# DUF1844 domain-containing protein and a nanobody: notes on side chains at an interface

Target, the DUF1844 domain-containing protein from Planctomycetota: MPATIQAPLDMVESIAAMRLPPKADGYLQNLMDRNNEGDLTEQEREELEALVEISETIALLRSQALDLLGRRP

Starting binder, a nanobody: QVQLQESGGGLVQAGGSLRLSCAASGRTSSLISMGWFRQAPGKEREFVAAILLFSGRTNYADSVKGRFTISRDNAKNTVYLQMNSLKPEDTAVYYCAAGKGILLPGSADYWGQGTQVTVSS

Modelled complex:
């Protein structure tokens, strides 16, 4: 059986509300749009890769928290 | 160990629409992105559209913005490309692509075999 723990409801709610900060979210989208045209410096490509990883991790965690709360994402 | 299978290609008149599908199978749990590239005869393969599988964030090549829409069906490990207002310039072999990170121009971890789209005038 997989191990489980109990967690405070407000902690799970906080995870379900996680978002990238607005400026980071906007920067990520800008980088993605510019990536299409090869318009990124090597440093910007590294930043894009990192932001995508963070953004997708947050989205996965948020989805899992919503499932626990009975709310489908 | 991911297999990608495209479907939905064909012949269509200019101004028409097609919907491509790409189903992923195998070890899909590590995938972060799926998308589409295309290659016309005598040209290099070019990026068309991509979607990030958890957030649903999308991006498009400028040449298709407003006409093509990428979407996903989480339950079926499938992405779709709805192509509207098709032009003869859209004629190409369309390849599904997938990766463990963002799809960069000309680069992906996995590729499908391609499906032909031909837009006649």

Every structure and every outcome below was computed, and none has been checked at the bench. Residues are numbered sequentially along each chain.

## R to S at position 57, with I to N at position 102

In the binder's CDR2, R57 formed a salt bridge with the target's D25, hydrogen-bonded to Q29 and lay against L28, Q29 and M32. In CDR3, I102 sat on the target's M32, L48 and V52. This round changed both.

The binder bearing S57 and N102 was predicted to engage the target far less tightly than the template did, so the template stayed as it was. The model gave no dependable placement for either new residue. Serine has no charge to offer D25, and asparagine is a polar substitute on a greasy patch; either loss could have contributed.

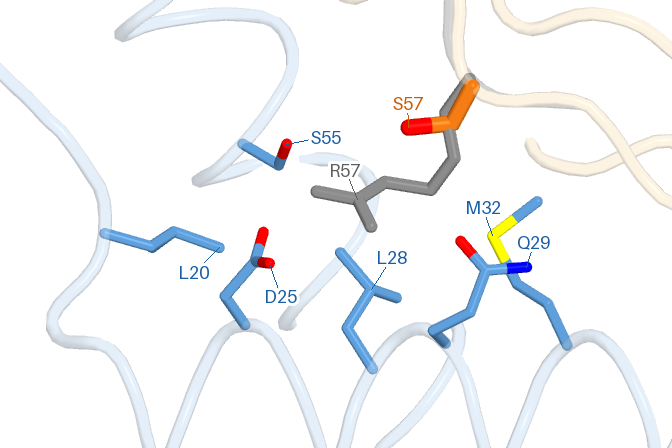
Binder mutation R57S, with the old side chain in gray, the new one in orange and target residues, including D25, Q29 and M32, in blue; the variant is laid onto the earlier pose. Here and below, any dashes link polar atoms that lie close in one sampled model; a bond that most other predictions lack is treated as absent in the text.

## L to R at position 52, with L to G at position 104

L52, in CDR2, nestled against the target's M32, V52 and E56. L104, in CDR3, rested on the target's R45.

In the presence of R52 and G104, predicted binding to the target appeared greatly diminished, and the template was kept. The new contacts could not be read with confidence. A likely factor is that arginine brought a charge to a spot lined by the nonpolar M32 and V52, but glycine also removed a side chain, and the round cannot separate the two.

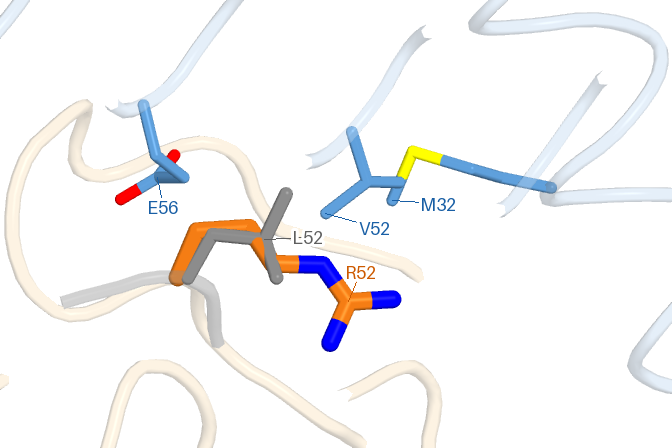
Binder mutation L52R beside the target's M32, V52 and E56.

## L to Y at position 52, with L to Y at position 103

The same L52 was exchanged again, this time for an aromatic residue. Its partner, L103 in CDR3, had only a marginal contact with the target's N35.

The double change to tyrosine seemed, by prediction, to hurt badly, and the template did not move. Neither tyrosine had a trustworthy position in the model. Tyrosine is bulkier than leucine and carries a polar hydroxyl, which may have suited the space at position 52 poorly.

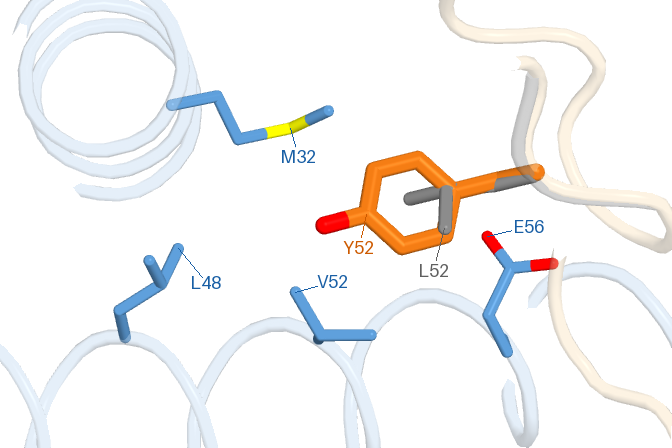
Binder mutation L52Y near the target's M32, L48, V52 and E56, laid onto the earlier pose.

## L to F at position 52

Here position 52 changed alone. The template's leucine still covered the target's M32, V52 and E56.

The binder bearing F52 was predicted to engage the target less tightly than the template did, a plain loss, and it was set aside. F52 touched the same three target residues, but contacts shifted elsewhere. The binder's N59 lost its hydrogen bond to the backbone of M32, I102 left M32 and touched E49 instead, and L104 came away from R45. Phenylalanine's greater size may have pushed neighboring parts of the binder out of place.

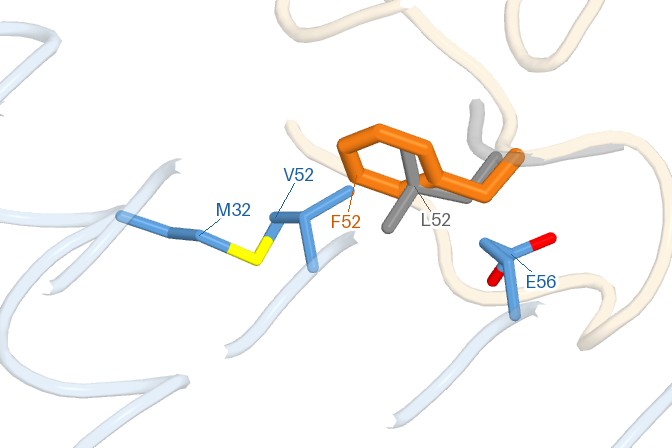
Binder mutation L52F against the target's M32, V52 and E56.

## F to R at position 54, with R to S at position 57

F54, in CDR2, made a backbone hydrogen bond to the target's E56 and lay over E56 and L60. R57 held its salt bridge with D25 and its contacts with L28, Q29 and M32.

In the presence of R54 and S57, predicted binding appeared greatly diminished, and the template was retained. The interface was too uncertain to list new contacts. Loss of the positive charge facing D25 is a reasonable suspect, though the round does not show what R54 did by itself.

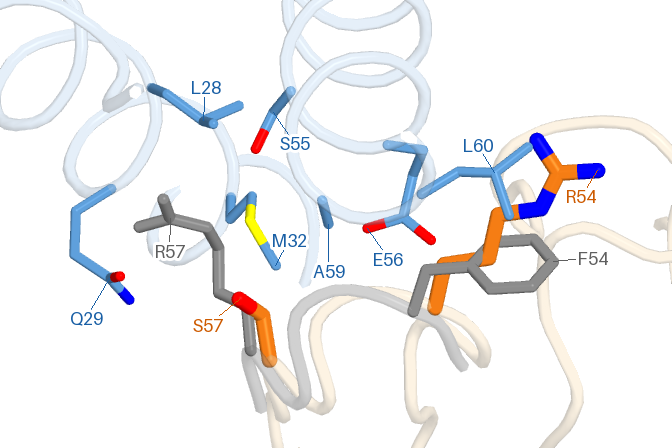
Binder mutations F54R and R57S, with target residues including Q29, M32, E56 and L60.

## F to P at position 54

This mutation took position 54 alone, replacing a large aromatic side chain with a compact ring. The old residue's contacts were those just described, with E56 and L60.

The F to P change seemed, by prediction, to help plainly, and P54 became part of the new template. Proline still lay against the target's E56 and L60, but the backbone hydrogen bond to E56 was gone. The listed contacts do not explain the gain.

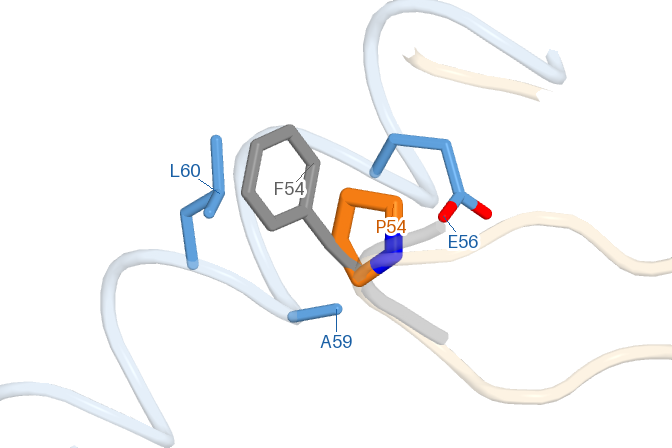
Binder mutation F54P near the target's E56, A59 and L60.

## S to I at position 55, with T to H at position 58

Both residues belong to CDR2. S55 hydrogen-bonded to the target's E56 through both its backbone and its side chain, while T58 made a backbone hydrogen bond to Q29.

The binder bearing I55 and H58 was predicted to engage the target far less tightly than the template did, so neither mutation was carried forward. No reliable contacts emerged for the replacements. Isoleucine's side chain cannot hydrogen-bond to E56 as serine's did, which may account for part of the loss.

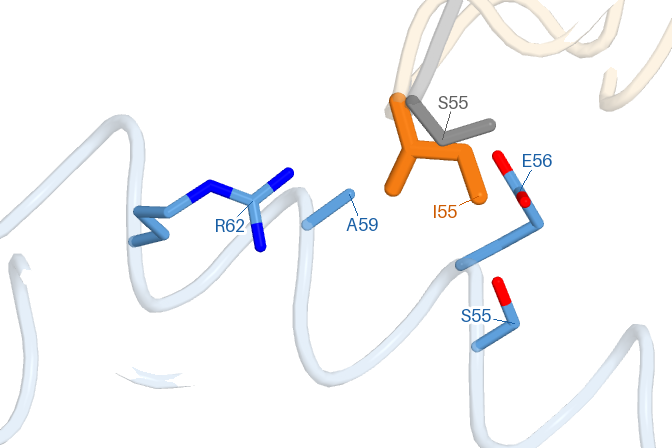
Binder mutation S55I near target residues S55, E56, A59 and R62, laid onto the earlier pose.

## L to H at position 52, with R to M at position 57

L52 again covered the target's M32, V52 and E56, and R57 again paired with D25 while touching L28, Q29 and M32.

In the presence of H52 and M57, predicted binding appeared greatly diminished, and the template stood. The model left the new arrangement unresolved. Methionine is nonpolar and fairly long, but it has no charge for D25; histidine is more polar than leucine. Both differences point the same way, and their shares are unknown.

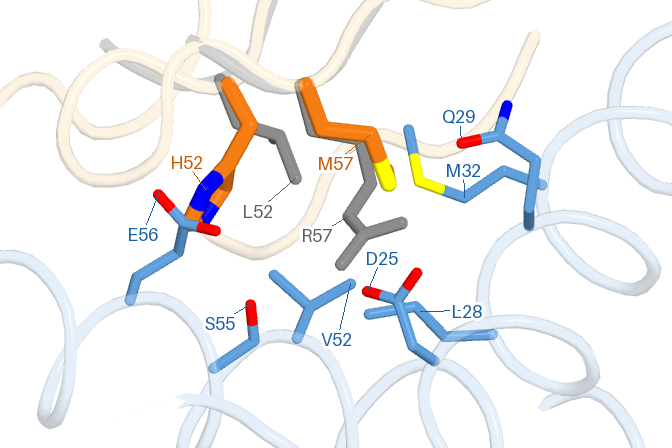
Binder mutations L52H and R57M, with target residues including D25, Q29, M32 and V52, laid onto the earlier pose.

## R to N at position 57, with N to M at position 59

R57 kept the contacts already described. N59, also in CDR2, hydrogen-bonded to the backbone of the target's M32 and to N36, and rested on M32.

This pair of changes seemed, by prediction, to hurt badly, and the template remained. Where the new side chains would sit was unclear. Asparagine is uncharged and methionine is a poor hydrogen-bonding partner, so the pair probably gave up polar contacts at both positions.

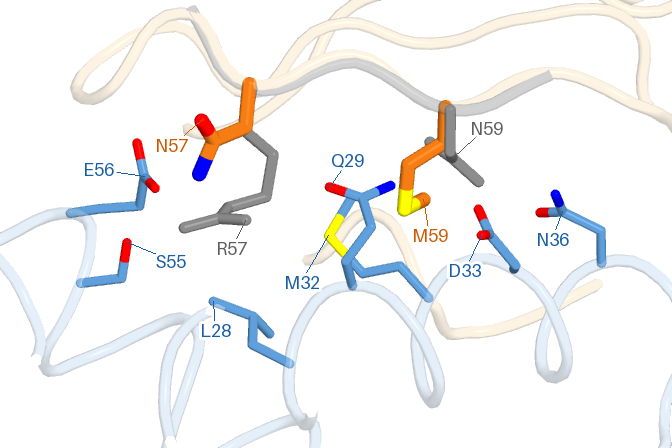
Binder mutations R57N and N59M, with target residues including Q29, M32, D33 and N36, laid onto the earlier pose.

## G to S at position 99, with I to P at position 102

Both positions are in CDR3. G99 had no lasting contact with the target; I102, in the current template, touched M32 and L48.

The binder bearing S99 and P102 was predicted to engage the target more tightly than the template did, a plain gain, and both mutations entered the new template. S99 still made no steady contact. P102 kept L48, gave up M32 and reached E49 and V52. Proline is nonpolar, which fits L48 and V52, but the gain belongs to the pair.

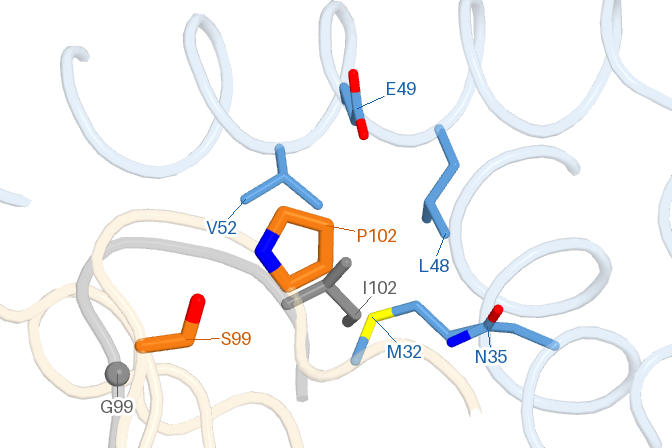
Binder mutations G99S and I102P near the target's M32, N35, L48, E49 and V52.

## P to R at position 54, with N to T at position 59

P54 lay against the target's E56 and L60. N59 held M32 and N36 as before.

In the presence of R54 and T59, predicted binding appeared plainly enhanced, and both were carried forward. R54 kept E56 and L60 and restored a backbone hydrogen bond to E56. T59 gave up the bond to the backbone of M32, still touched M32 and N36, and hydrogen-bonded to D33 and N36. Arginine's positive charge near the acidic E56 may have helped, but the two effects were not separated.

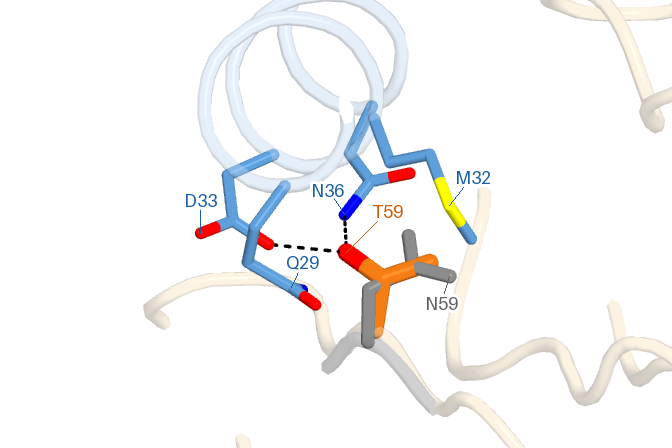
Binder mutation N59T near the target's Q29, M32, D33 and N36.

## L to I at position 52, with S to D at position 55

L52 and S55 had their familiar partners: M32, V52 and E56 for the leucine, E56 alone for the serine.

The combined change seemed, by prediction, to hurt badly, and the template was left alone. I52 touched the same three target residues. D55 kept its backbone hydrogen bond to E56 and gained one to the target's own S55, but lost the side-chain bond to E56. Placing one acid beside another is a likely problem, though I52 cannot be cleared.

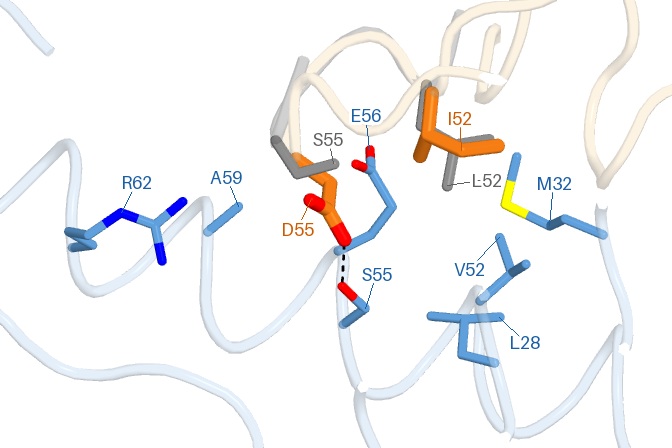
Binder mutations L52I and S55D, with target residues including M32, V52, S55 and E56.

## L to E at position 52, with R to Y at position 57

This round replaced the greasy L52, against M32, V52 and E56, and the charged R57, paired with D25.

The binder bearing E52 and Y57 was predicted to engage the target far less tightly than the template did, and it was dropped. Its contacts could not be assigned with any assurance. Glutamate would bring a negative charge toward E56, while tyrosine would take a positive one away from D25; both are plausible costs.

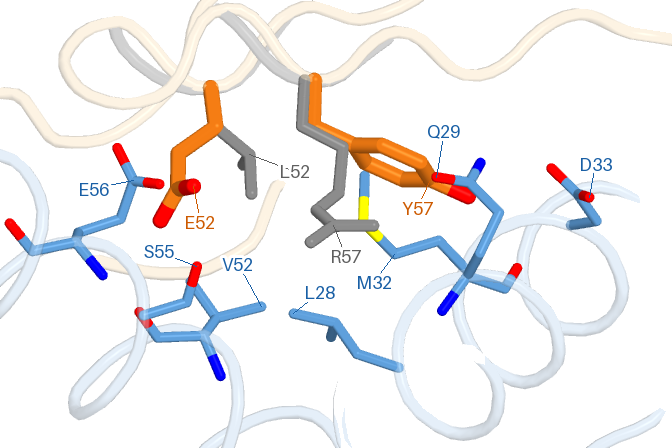
Binder mutations L52E and R57Y, with target residues including Q29, M32, V52 and E56, laid onto the earlier pose.

## R to Q at position 54, with L to Q at position 103

R54 made its backbone hydrogen bond to E56 and lay on E56 and L60. L103 now made a backbone hydrogen bond to the target's N35.

In the presence of Q54 and Q103, predicted binding appeared diminished, a plain loss, and the template held. Q54 preserved every listed contact of R54, but Q103 had no steady one. Elsewhere, the binder's I32 left E56, P102 left L48 and L104 left R45, while P105 gained N36. Glutamine also lacks arginine's charge near E56, a possible contributor.

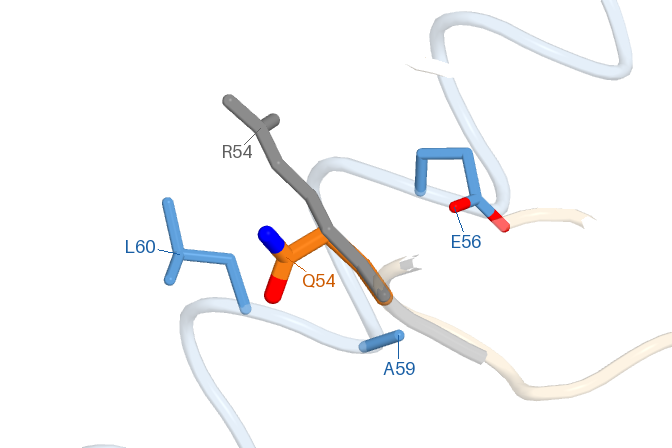
Binder mutation R54Q near the target's E56, A59 and L60.

## L to P at position 52

Position 52 changed alone once more, from the leucine resting on M32, V52 and E56 to proline.

The L to P change seemed, by prediction, to hurt badly, and L52 stayed in the template. No firm set of contacts was available for P52. Proline is nonpolar but smaller than leucine, so it may have covered the greasy patch less fully.

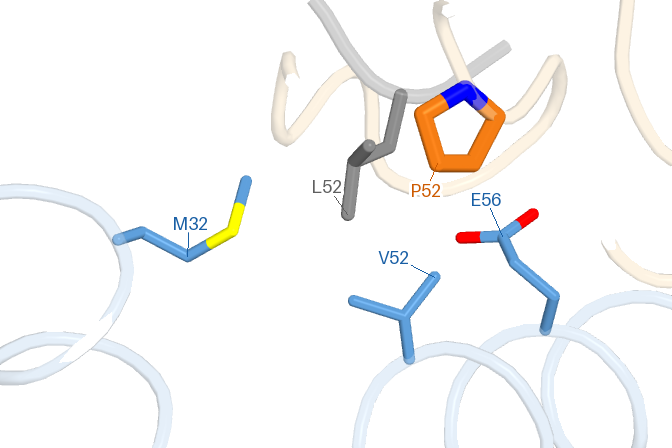
Binder mutation L52P near the target's M32, V52 and E56.

## R to F at position 54, with T to N at position 59

These mutations returned two positions to their starting residues within the improved template. R54 touched E56 and L60; T59 touched M32 and N36 and hydrogen-bonded to D33 and N36.

The binder bearing F54 and N59 was predicted to engage the target far less tightly than the template did, so R54 and T59 remained. F54 reproduced R54's listed contacts. N59 regained the hydrogen bond to the backbone of M32 but lost D33 and N36. Those lost polar contacts, and the missing charge near E56, may both matter.

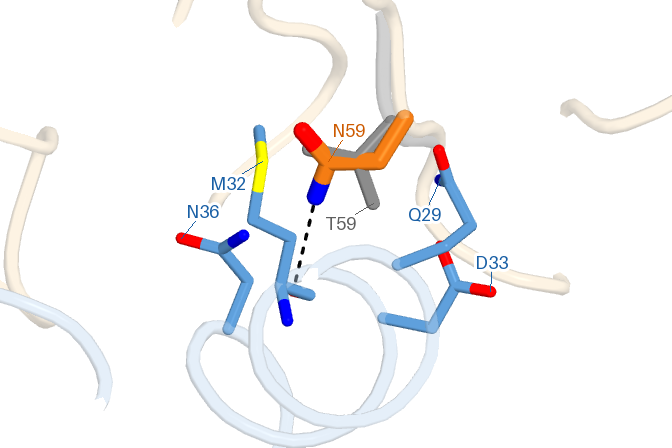
Binder mutation T59N near the target's Q29, M32, D33 and N36.

## The best design

The best design was the template carrying R54, T59, S99 and P102, predicted to bind far more tightly than the starting binder.

Best binder: QVQLQESGGGLVQAGGSLRLSCAASGRTSSLISMGWFRQAPGKEREFVAAILLRSGRTTYADSVKGRFTISRDNAKNTVYLQMNSLKPEDTAVYYCAASKGPLLPGSADYWGQGTQVTVSS

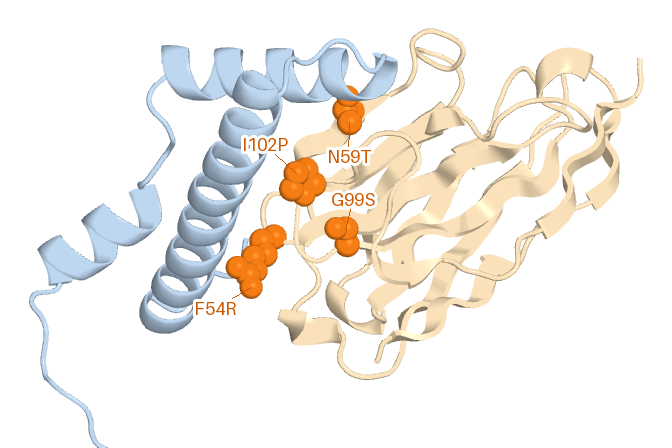
The whole final complex, with the target in pale blue, the binder in pale orange and the side chains that differ from the start as orange spheres.

## What this target wants from a binder

The predictions favor leucine at position 52, where the target offers M32, V52 and E56. Phenylalanine and proline each lost when tried alone. Arginine, tyrosine, histidine, isoleucine and glutamate lost in company, so their individual costs are less certain. Matching contacts were not enough: phenylalanine and isoleucine touched the same residues and still fell short.

They also favor a positive charge at position 57, facing D25. Serine, methionine, asparagine and tyrosine all accompanied large losses, though never alone. At position 55, a small hydrogen-bonding serine suits E56; isoleucine and aspartate fared badly, again with partners.

Position 54 was more forgiving. Proline improved on phenylalanine by itself, and arginine then did better still alongside threonine at position 59. That threonine is favored for its polar contacts with D33 and N36, with the credit shared. In CDR3, proline at position 102 is favored against L48, E49 and V52, although it arrived with S99, which touches nothing steadily.

The advice, then, is to keep a greasy leucine at the center, put positive charge near the target's acids, and avoid adding acids beside E56 or trading away R57. I32, F47, Y60 and P105 also touch the target but were never varied, so their importance remains open.